The target is a bacterial nucleotidyltransferase family protein.

Target sequence: MNLMKILQNKKEEILSIAQSHGAISLRLFGSLARGDDHPESDIDFLVEMEPGRSLLDLIAMKHEIEDLIHKKVDVLTEQALSPYIRKDVLRDSIAL

Starting minibinder: SNLNEESINYVDEKWQIFSAIPLSEFEAKGEEVSLTVPLFFRLAIKIIDRIMKLRRRVKEGEEIDEELVEEIKEDYEILKEYVKKIQ

Co-folded model of the target and the binder:
């Protein structure tokens, strides 16, 4: 099954999980956002977290989304991106 | 002595350490590392990811995976060396 189709089918549930852990926004980036993904690609989420959240919130979100869709997920914040690529990643990111 | 109990205590201790660090503070430490910020952040994510998985499995009644605990210990020492280099 196509990765983007899986995400669209479970979009509401994914967003609910993210919000429960303090996500203000959730975007796709990486190979899936560029359209050059393959079946074994990780699903890369770029997340904005409300103030005061810990790294544990981020990882709990990752695990719960992985449990839901049965695909490998990476979750990063804008600040975790290298300054040298941050602008390009943000430009290419797409809303779930 | 009970090696399983010692490993559970180790994982719980690291859980407490990471739970006390706000995301913003952790990101600031990563910014002090030049082009390796993604590697520093991903190493920390890897450690926490494994800690959370181990804690969940133990809560579900599984025995702690000792091989994974040793991997966490190795990665945690590497993470600490990164912090030393920039502090």
């Amino acid at each position: 099954m196509n990765l983007m189709k899986i995400l669209q089918n479970k979009k509401e549930e994914i967003l609910s999980i993210a919000q429960s852990h303090g996500a203000i926004s959730l975007r796709l980036f990486g190979s899936l956002a560029r359209g050059d993904d393959h079946p074994e690609s990780d699903i890369d989420f770029l997340v904005e977290m409300e103030p005061g959240r810990s790294l544990l919130d981020l990882i709990a979100m990752k695990h719960e989304i992985e449990d839901l869709i049965h695909k490998k997920v990476d979750v990063l914040t804008e600040q975790a991106l290298s300054p040298y690529i941050r602008k390009d990643v943000l430009r290419d990111s797409i809303a779930l | 002595s009970n090696l399983n109990e010692e490993s559970i205590n180790y994982v719980d201790e690291k859980w407490q350490i990471f739970s006390a660090i706000p995301l913003s503070e952790f990101e600031a430490k990563g910014e002090e590392v030049s082009l390796t910020v993604p590697l520093f952040f991903r190493l920390a994510i890897k450690i926490i990811d494994r800690i959370m998985k181990l804690r969940r499995r133990v809560k579900e009644g599984e025995e702690i995976d000792e091989e994974l605990v040793e991997e966490i210990k190795e990665d945690y020492e590497i993470l600490k060396e990164y912090v030393k280099k920039i502090q």

No experiment stands behind the structures or binding outcomes described here; all are computed predictions.

If the binder takes L23A and F26V, binding is predicted to be poorer. In the starting design, both residues sit in helix 2 against target L55, and L23 also meets target M49 and S54 and makes a backbone hydrogen bond with target R53. The variant cannot be placed reliably, perhaps because the smaller side chains leave this patch underfilled. The starting design remains the incumbent.

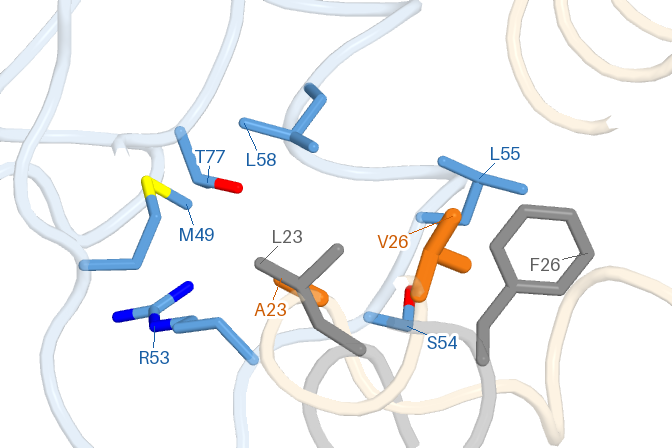
L23A and F26V near target M49, R53, S54 and L55, with old side chains gray, new ones orange and target residues blue. Dashes in these pictures mark polar contacts in a single prediction; only those that persist from model to model count as bonds in the text.

The binder bearing R42K and R56K, both in helix 3, is predicted to perform like the incumbent. The arginines form salt bridges with target D74 and D67, respectively, whereas the shorter lysines find no lasting partner. A new backbone hydrogen bond between binder A28 and target Q79 may compensate, or the bridges may be worth little. Neither swap is kept.

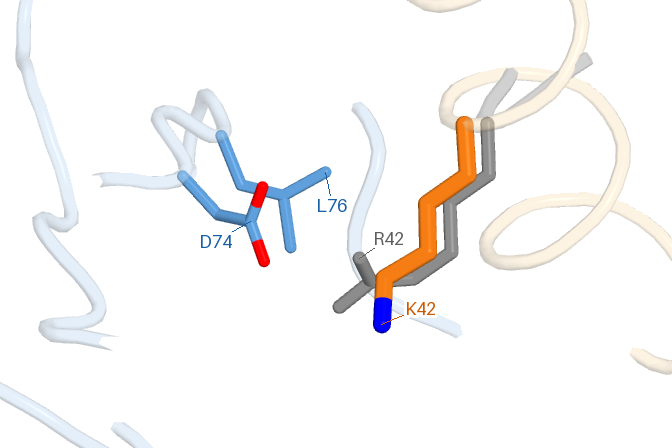
R42K on the binder, with target D74 and L76.

The L23F and R56Y variant is predicted to show weaker binding than the incumbent, and it is set aside. Phenylalanine may be too bulky for the leucine's seat at target M49, S54 and L55, and tyrosine lacks the charge to pair with target D67. With two swaps and no dependable pose, the blame cannot be divided.

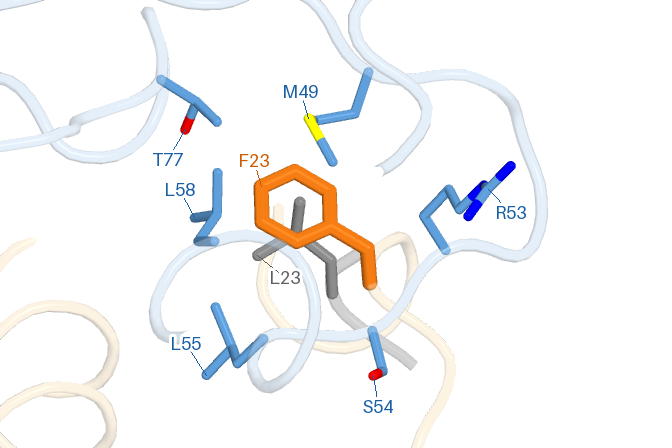
L23F beside target M49, R53, S54 and L55.

Binding after D12L, in helix 1, is computed to be weaker, so the aspartate stays. It has no steady partner on the target in the incumbent, yet the leucine variant fails to settle into a clear pose. The contacts do not explain this.

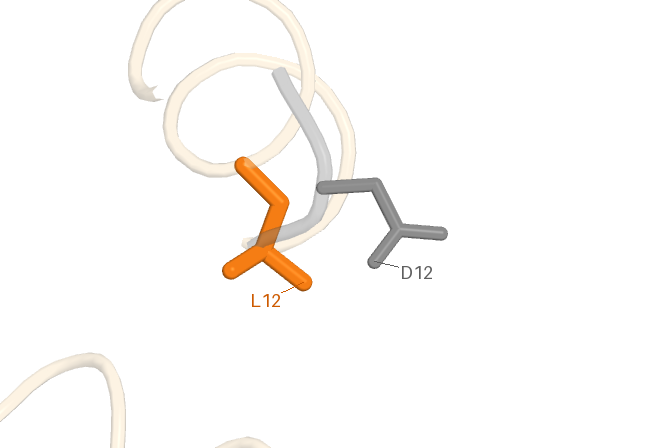
D12L on the binder, with no target residue near enough to draw.

Should L23F and A44P be made, recognition of the target is expected to deteriorate sharply. Binder L23 again gives up its place by target L55 to a ring, while A44, which only grazes that same leucine, becomes a proline inside helix 3. Proline cannot donate the backbone hydrogen bond a helix needs, so it may distort the main binding helix, though it is not tested alone. No reliable pose emerges, and both swaps are dropped.

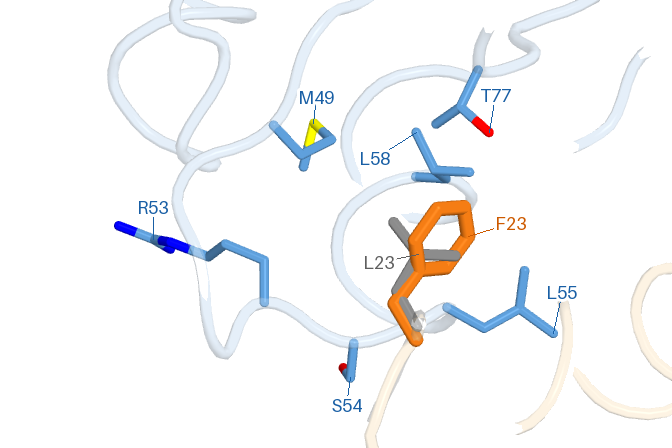
L23F shown with target M49, R53, S54 and L55.

Grafting F26S and K53R onto the incumbent leaves its predicted grip about the same. Serine still touches target L55, as the phenylalanine does. In helix 3, K53 lies against target H63, whereas the arginine makes a salt bridge with target E66 but comes near the like charge of target K62. Elsewhere the binder gains backbone hydrogen bonds and loses the bridge from R42 to target D74. These changes seem to cancel, and the incumbent stands.

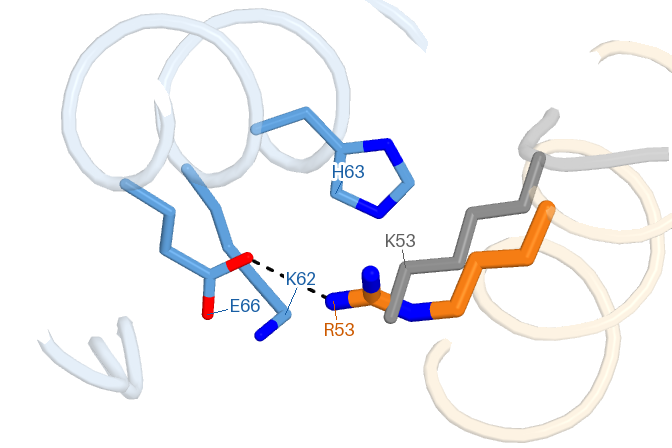
K53R with target K62, H63 and E66.

If I48V is made in helix 3, binding is predicted to be far better. Valine, one carbon smaller, rests on the same target residues as isoleucine: L55, L56 and I59. Binder F18 now reaches target L55, while binder P38 loses its packing on target S82 and binder R42 its bridge to target D74. The smaller side chain may let the helices sit more comfortably on this hydrophobic patch, although the contacts hardly account for so large a gain. This variant becomes the incumbent.

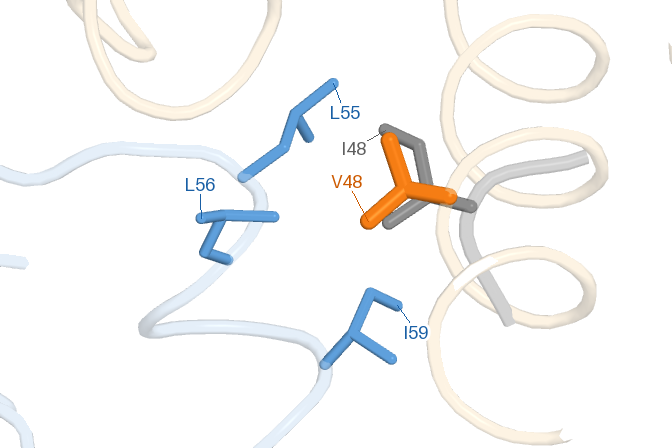
I48V against target L55, L56 and I59.

The binder bearing D12L, now alongside V48, falls far short of the incumbent in the prediction and is discarded. As before, the aspartate has no persistent contact and the leucine variant has no trustworthy pose, so the contacts offer no reason.

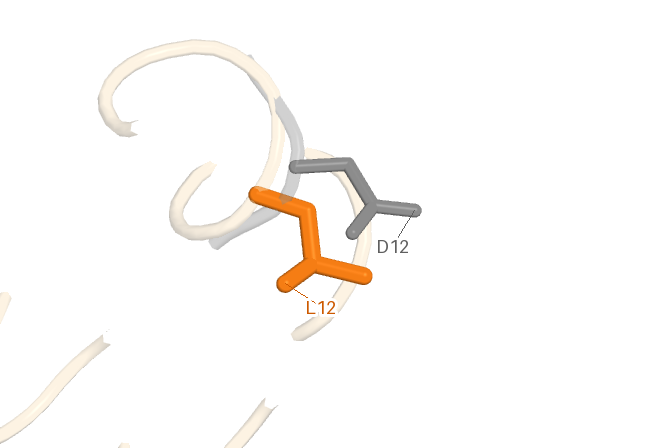
D12L, with the variant laid onto the earlier design's pose and no target residue within drawing range.

The I21R and P38A variant is expected to show much stronger binding than the incumbent. In a binder loop, I21 just brushes target S54, and the arginine holds no steady contact. In helix 3, P38 skims target A80 and L81, while the alanine lies lightly along target Q79 to P83 and R86.

The binder also shifts. Its D12 now hydrogen-bonds to the backbone of target L55, its Q16 rests on target S54, and its W15 moves from target L56 to L55, while its F18 and S19 lose their packing. Removing proline may regularize helix 3 and permit this seating, but neither swap is isolated. Both are carried forward in the new incumbent.

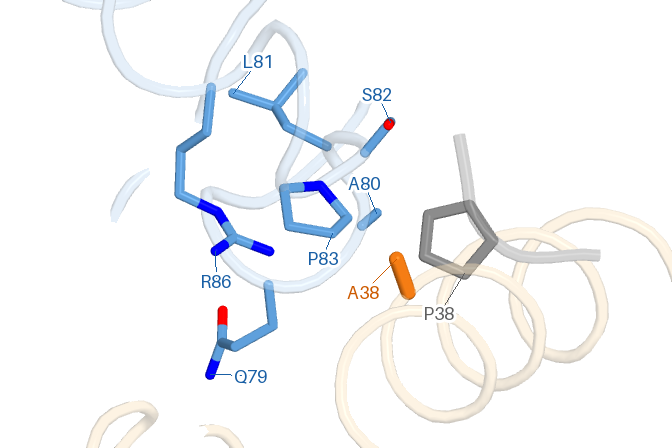
P38A alongside target Q79 to P83 and R86.

Binding after E31Y and V48F, both in helix 3, is modelled as far weaker. Binder E31 hydrogen-bonds to target Y84; the tyrosine leans on target P83 and Y84 without that bond. Binder V48 fits against target L55 and I59, whereas the phenylalanine meets target I59 and H63 in a different overall pose. The ring may be too large for the valine's site, though the lost hydrogen bond could matter too. Neither swap survives.

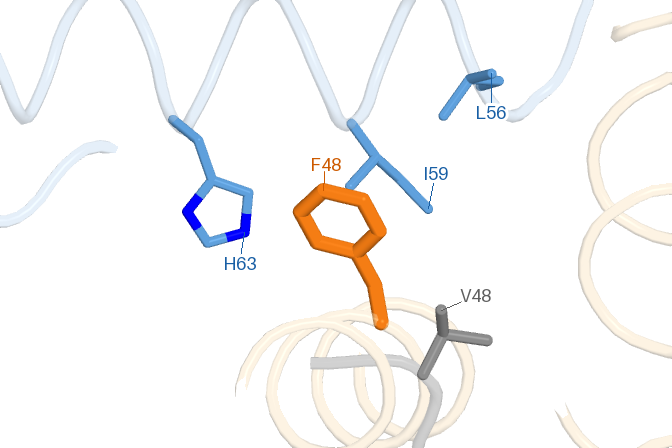
V48F with target L56, I59 and H63, the old binder laid onto the new pose.

Should D12A be made, predicted recognition deteriorates badly, and the swap is rejected. This time the contacts suggest a cause. The aspartate bonds to the backbone of target L55 at the start of a helix, where exposed amide groups suit a carboxylate. Alanine cannot make that bond, and the variant has no convincing placement.

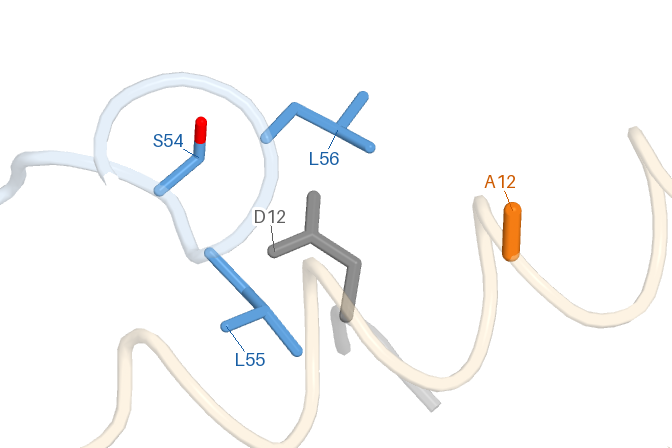
D12A near target S54, L55 and L56, the variant laid onto the earlier design's pose.

Grafting L35R and R42K onto helix 3 leaves the computed grip essentially unchanged. Binder L35 has only glancing contact with target P83 and Y84, and the arginine adds a hydrogen bond to that tyrosine. Binder R42 lies across target L76 and A80, which the lysine scarcely reaches. A small gain may offset a small loss, and the incumbent is retained.

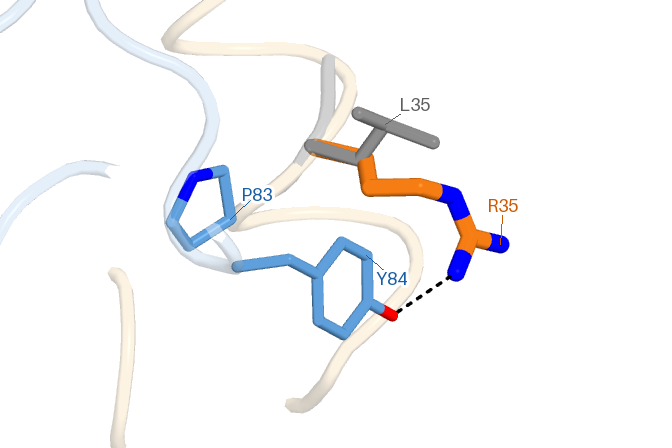
L35R next to target P83 and Y84.

If Q16K and E27K are made, binding is expected to be far poorer. Binder Q16 rests on target S54 and binder E27, in helix 2, pairs with target R86; neither lysine keeps a contact. Reversing the charge opposite an arginine is plausibly costly. The pose also shifts, with binder D12 losing its backbone bond and binder W15 returning to target L56. This step is not kept.

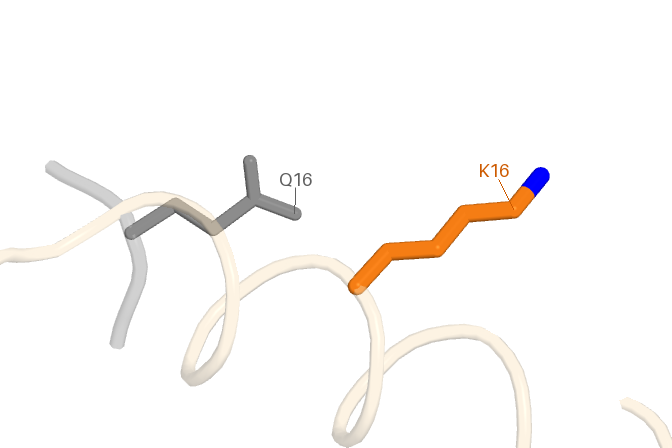
Q16K, with the old binder laid onto the new pose and no target residue close enough to show.

The binder bearing A38P and V48I is predicted to underperform the incumbent by a wide margin. These reversions replace the alanine beside target Q79 to P83 and the valine on target L55 and I59, and no clear pose results. Only I21R is left, so it appears insufficient by itself. The incumbent keeps A38 and V48.

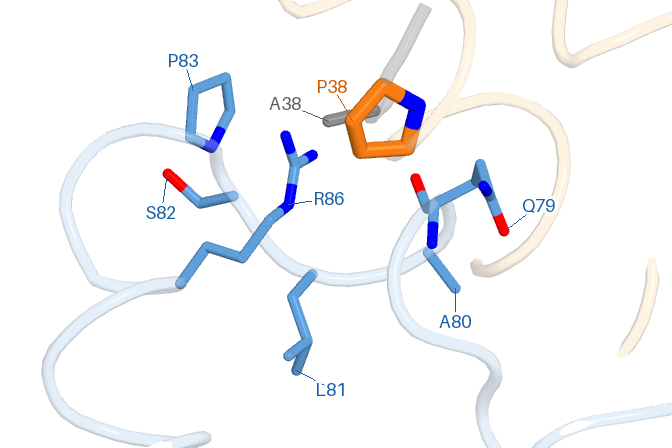
A38P beside target Q79 to P83 and R86.

The Q16K variant is predicted to show far weaker binding than the incumbent, so glutamine stays. Even with binder E27 intact, this swap removes the packing on target S54 and shifts the pose. Binder D12 and W15 let go of target L55, and binder L23 trades target E78 for M49. The glutamine seems to help hold helix 1 in register in a way that a longer, positive side chain does not.

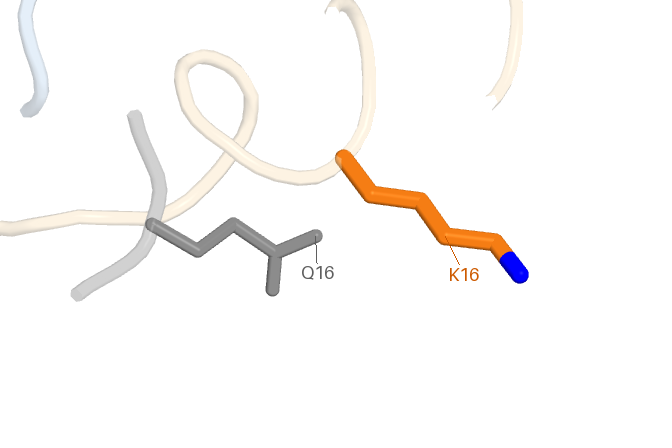
Q16K with the old binder overlaid on the new pose, where no target residue is near enough to draw.

Binding after Q16R and K53Y is predicted to be much weaker, and both swaps are discarded. Arginine, like lysine, loses target S54, and the pose shifts at the expense of binder D12's hydrogen bond. The tyrosine makes no lasting contact, whereas K53 in this incumbent touches target H63 and pairs with target E66. The resemblance to Q16K points to position 16, without clearing K53Y.

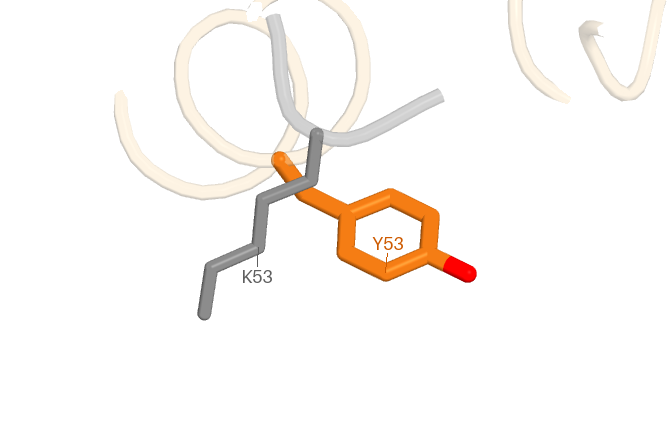
K53Y, with the old binder laid onto the new pose and no target residue in drawing range.

Should W15T and D49Y be made, modelled recognition deteriorates severely. Threonine is probably too small to cover target S54 and L55 as the helix 1 tryptophan does. In helix 3, D49 touches target I59, forms a salt bridge with target K62 and hydrogen-bonds to target H63, a role that a bulky, neutral tyrosine is unlikely to fill. Either loss could explain why no firm pose is found. The incumbent stands.

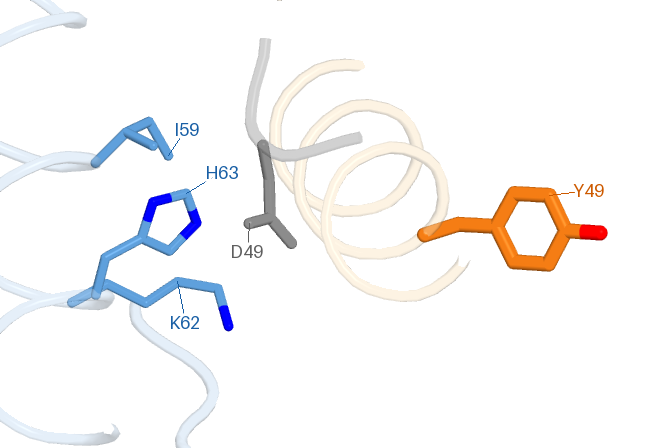
D49Y with target I59, K62 and H63, the variant laid onto the earlier design's pose.

Grafting K53H onto the incumbent makes little difference to its predicted grip, and the swap is not adopted. Histidine only brushes target H63 and gives up the salt bridge to target E66, but it also removes a positive charge from beside target K62. Attraction and repulsion may roughly balance here, which would also fit the earlier step containing K53R.

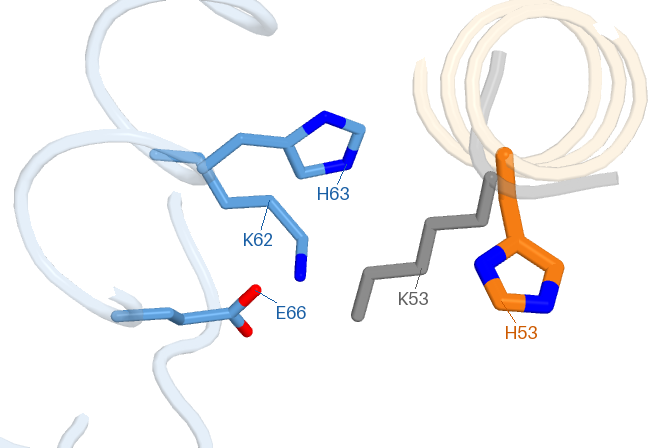
K53H near target K62, H63 and E66.

The best design overall carries I21R, P38A and I48V. It is predicted to bind far better than the starting design, and its interface is modelled with confidence.

Final sequence: SNLNEESINYVDEKWQIFSARPLSEFEAKGEEVSLTVALFFRLAIKIVDRIMKLRRRVKEGEEIDEELVEEIKEDYEILKEYVKKIQ

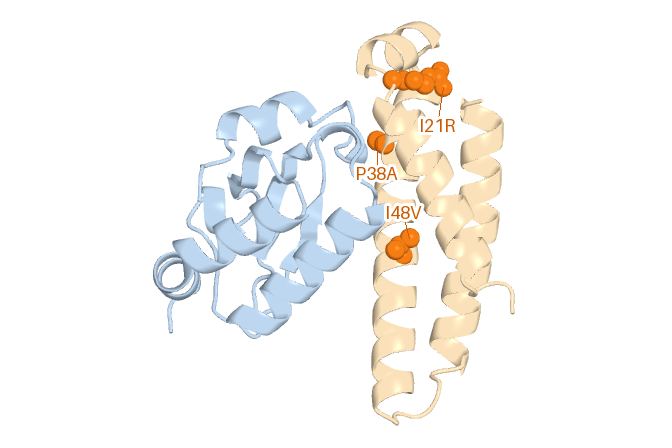
The whole final complex, with the target pale blue, the binder pale orange and the side chains changed by I21R, P38A and I48V as orange spheres.

The predictions favor a binder that lays helix 3 across the target's hydrophobic surface, with V48 on target L55 and I59, M52 on target I59, I45 on target L58 and L76, and F41 and R42 around target A80. Position 48 is best served by a compact hydrophobic side chain, and valine there is the only gain traced to a single swap. Alanine is favored over proline at 38, although that gain comes together with R21.

In helix 1, the models favor an aspartate at 12 for the backbone of target L55, a large aromatic at 15 and a neutral glutamine at 16 against target S54. Polar partners complete the interface: binder E27 with target R86, binder E31 with target Y84, and binder D49 with target K62 and H63. Support for these three acids, for W15 and for leucine at 23 comes only from paired swaps. Binder positions 35, 42, 53 and 56 look more forgiving, each accepting a basic residue or histidine in at least one background, so a salt bridge in a model need not be an important one.

The predictions argue most directly against a nonpolar residue at binder position 12 and a positive charge at 16. With less certainty, they also disfavor a ring at 23 or 48, a lysine facing target R86, and proline within helix 3.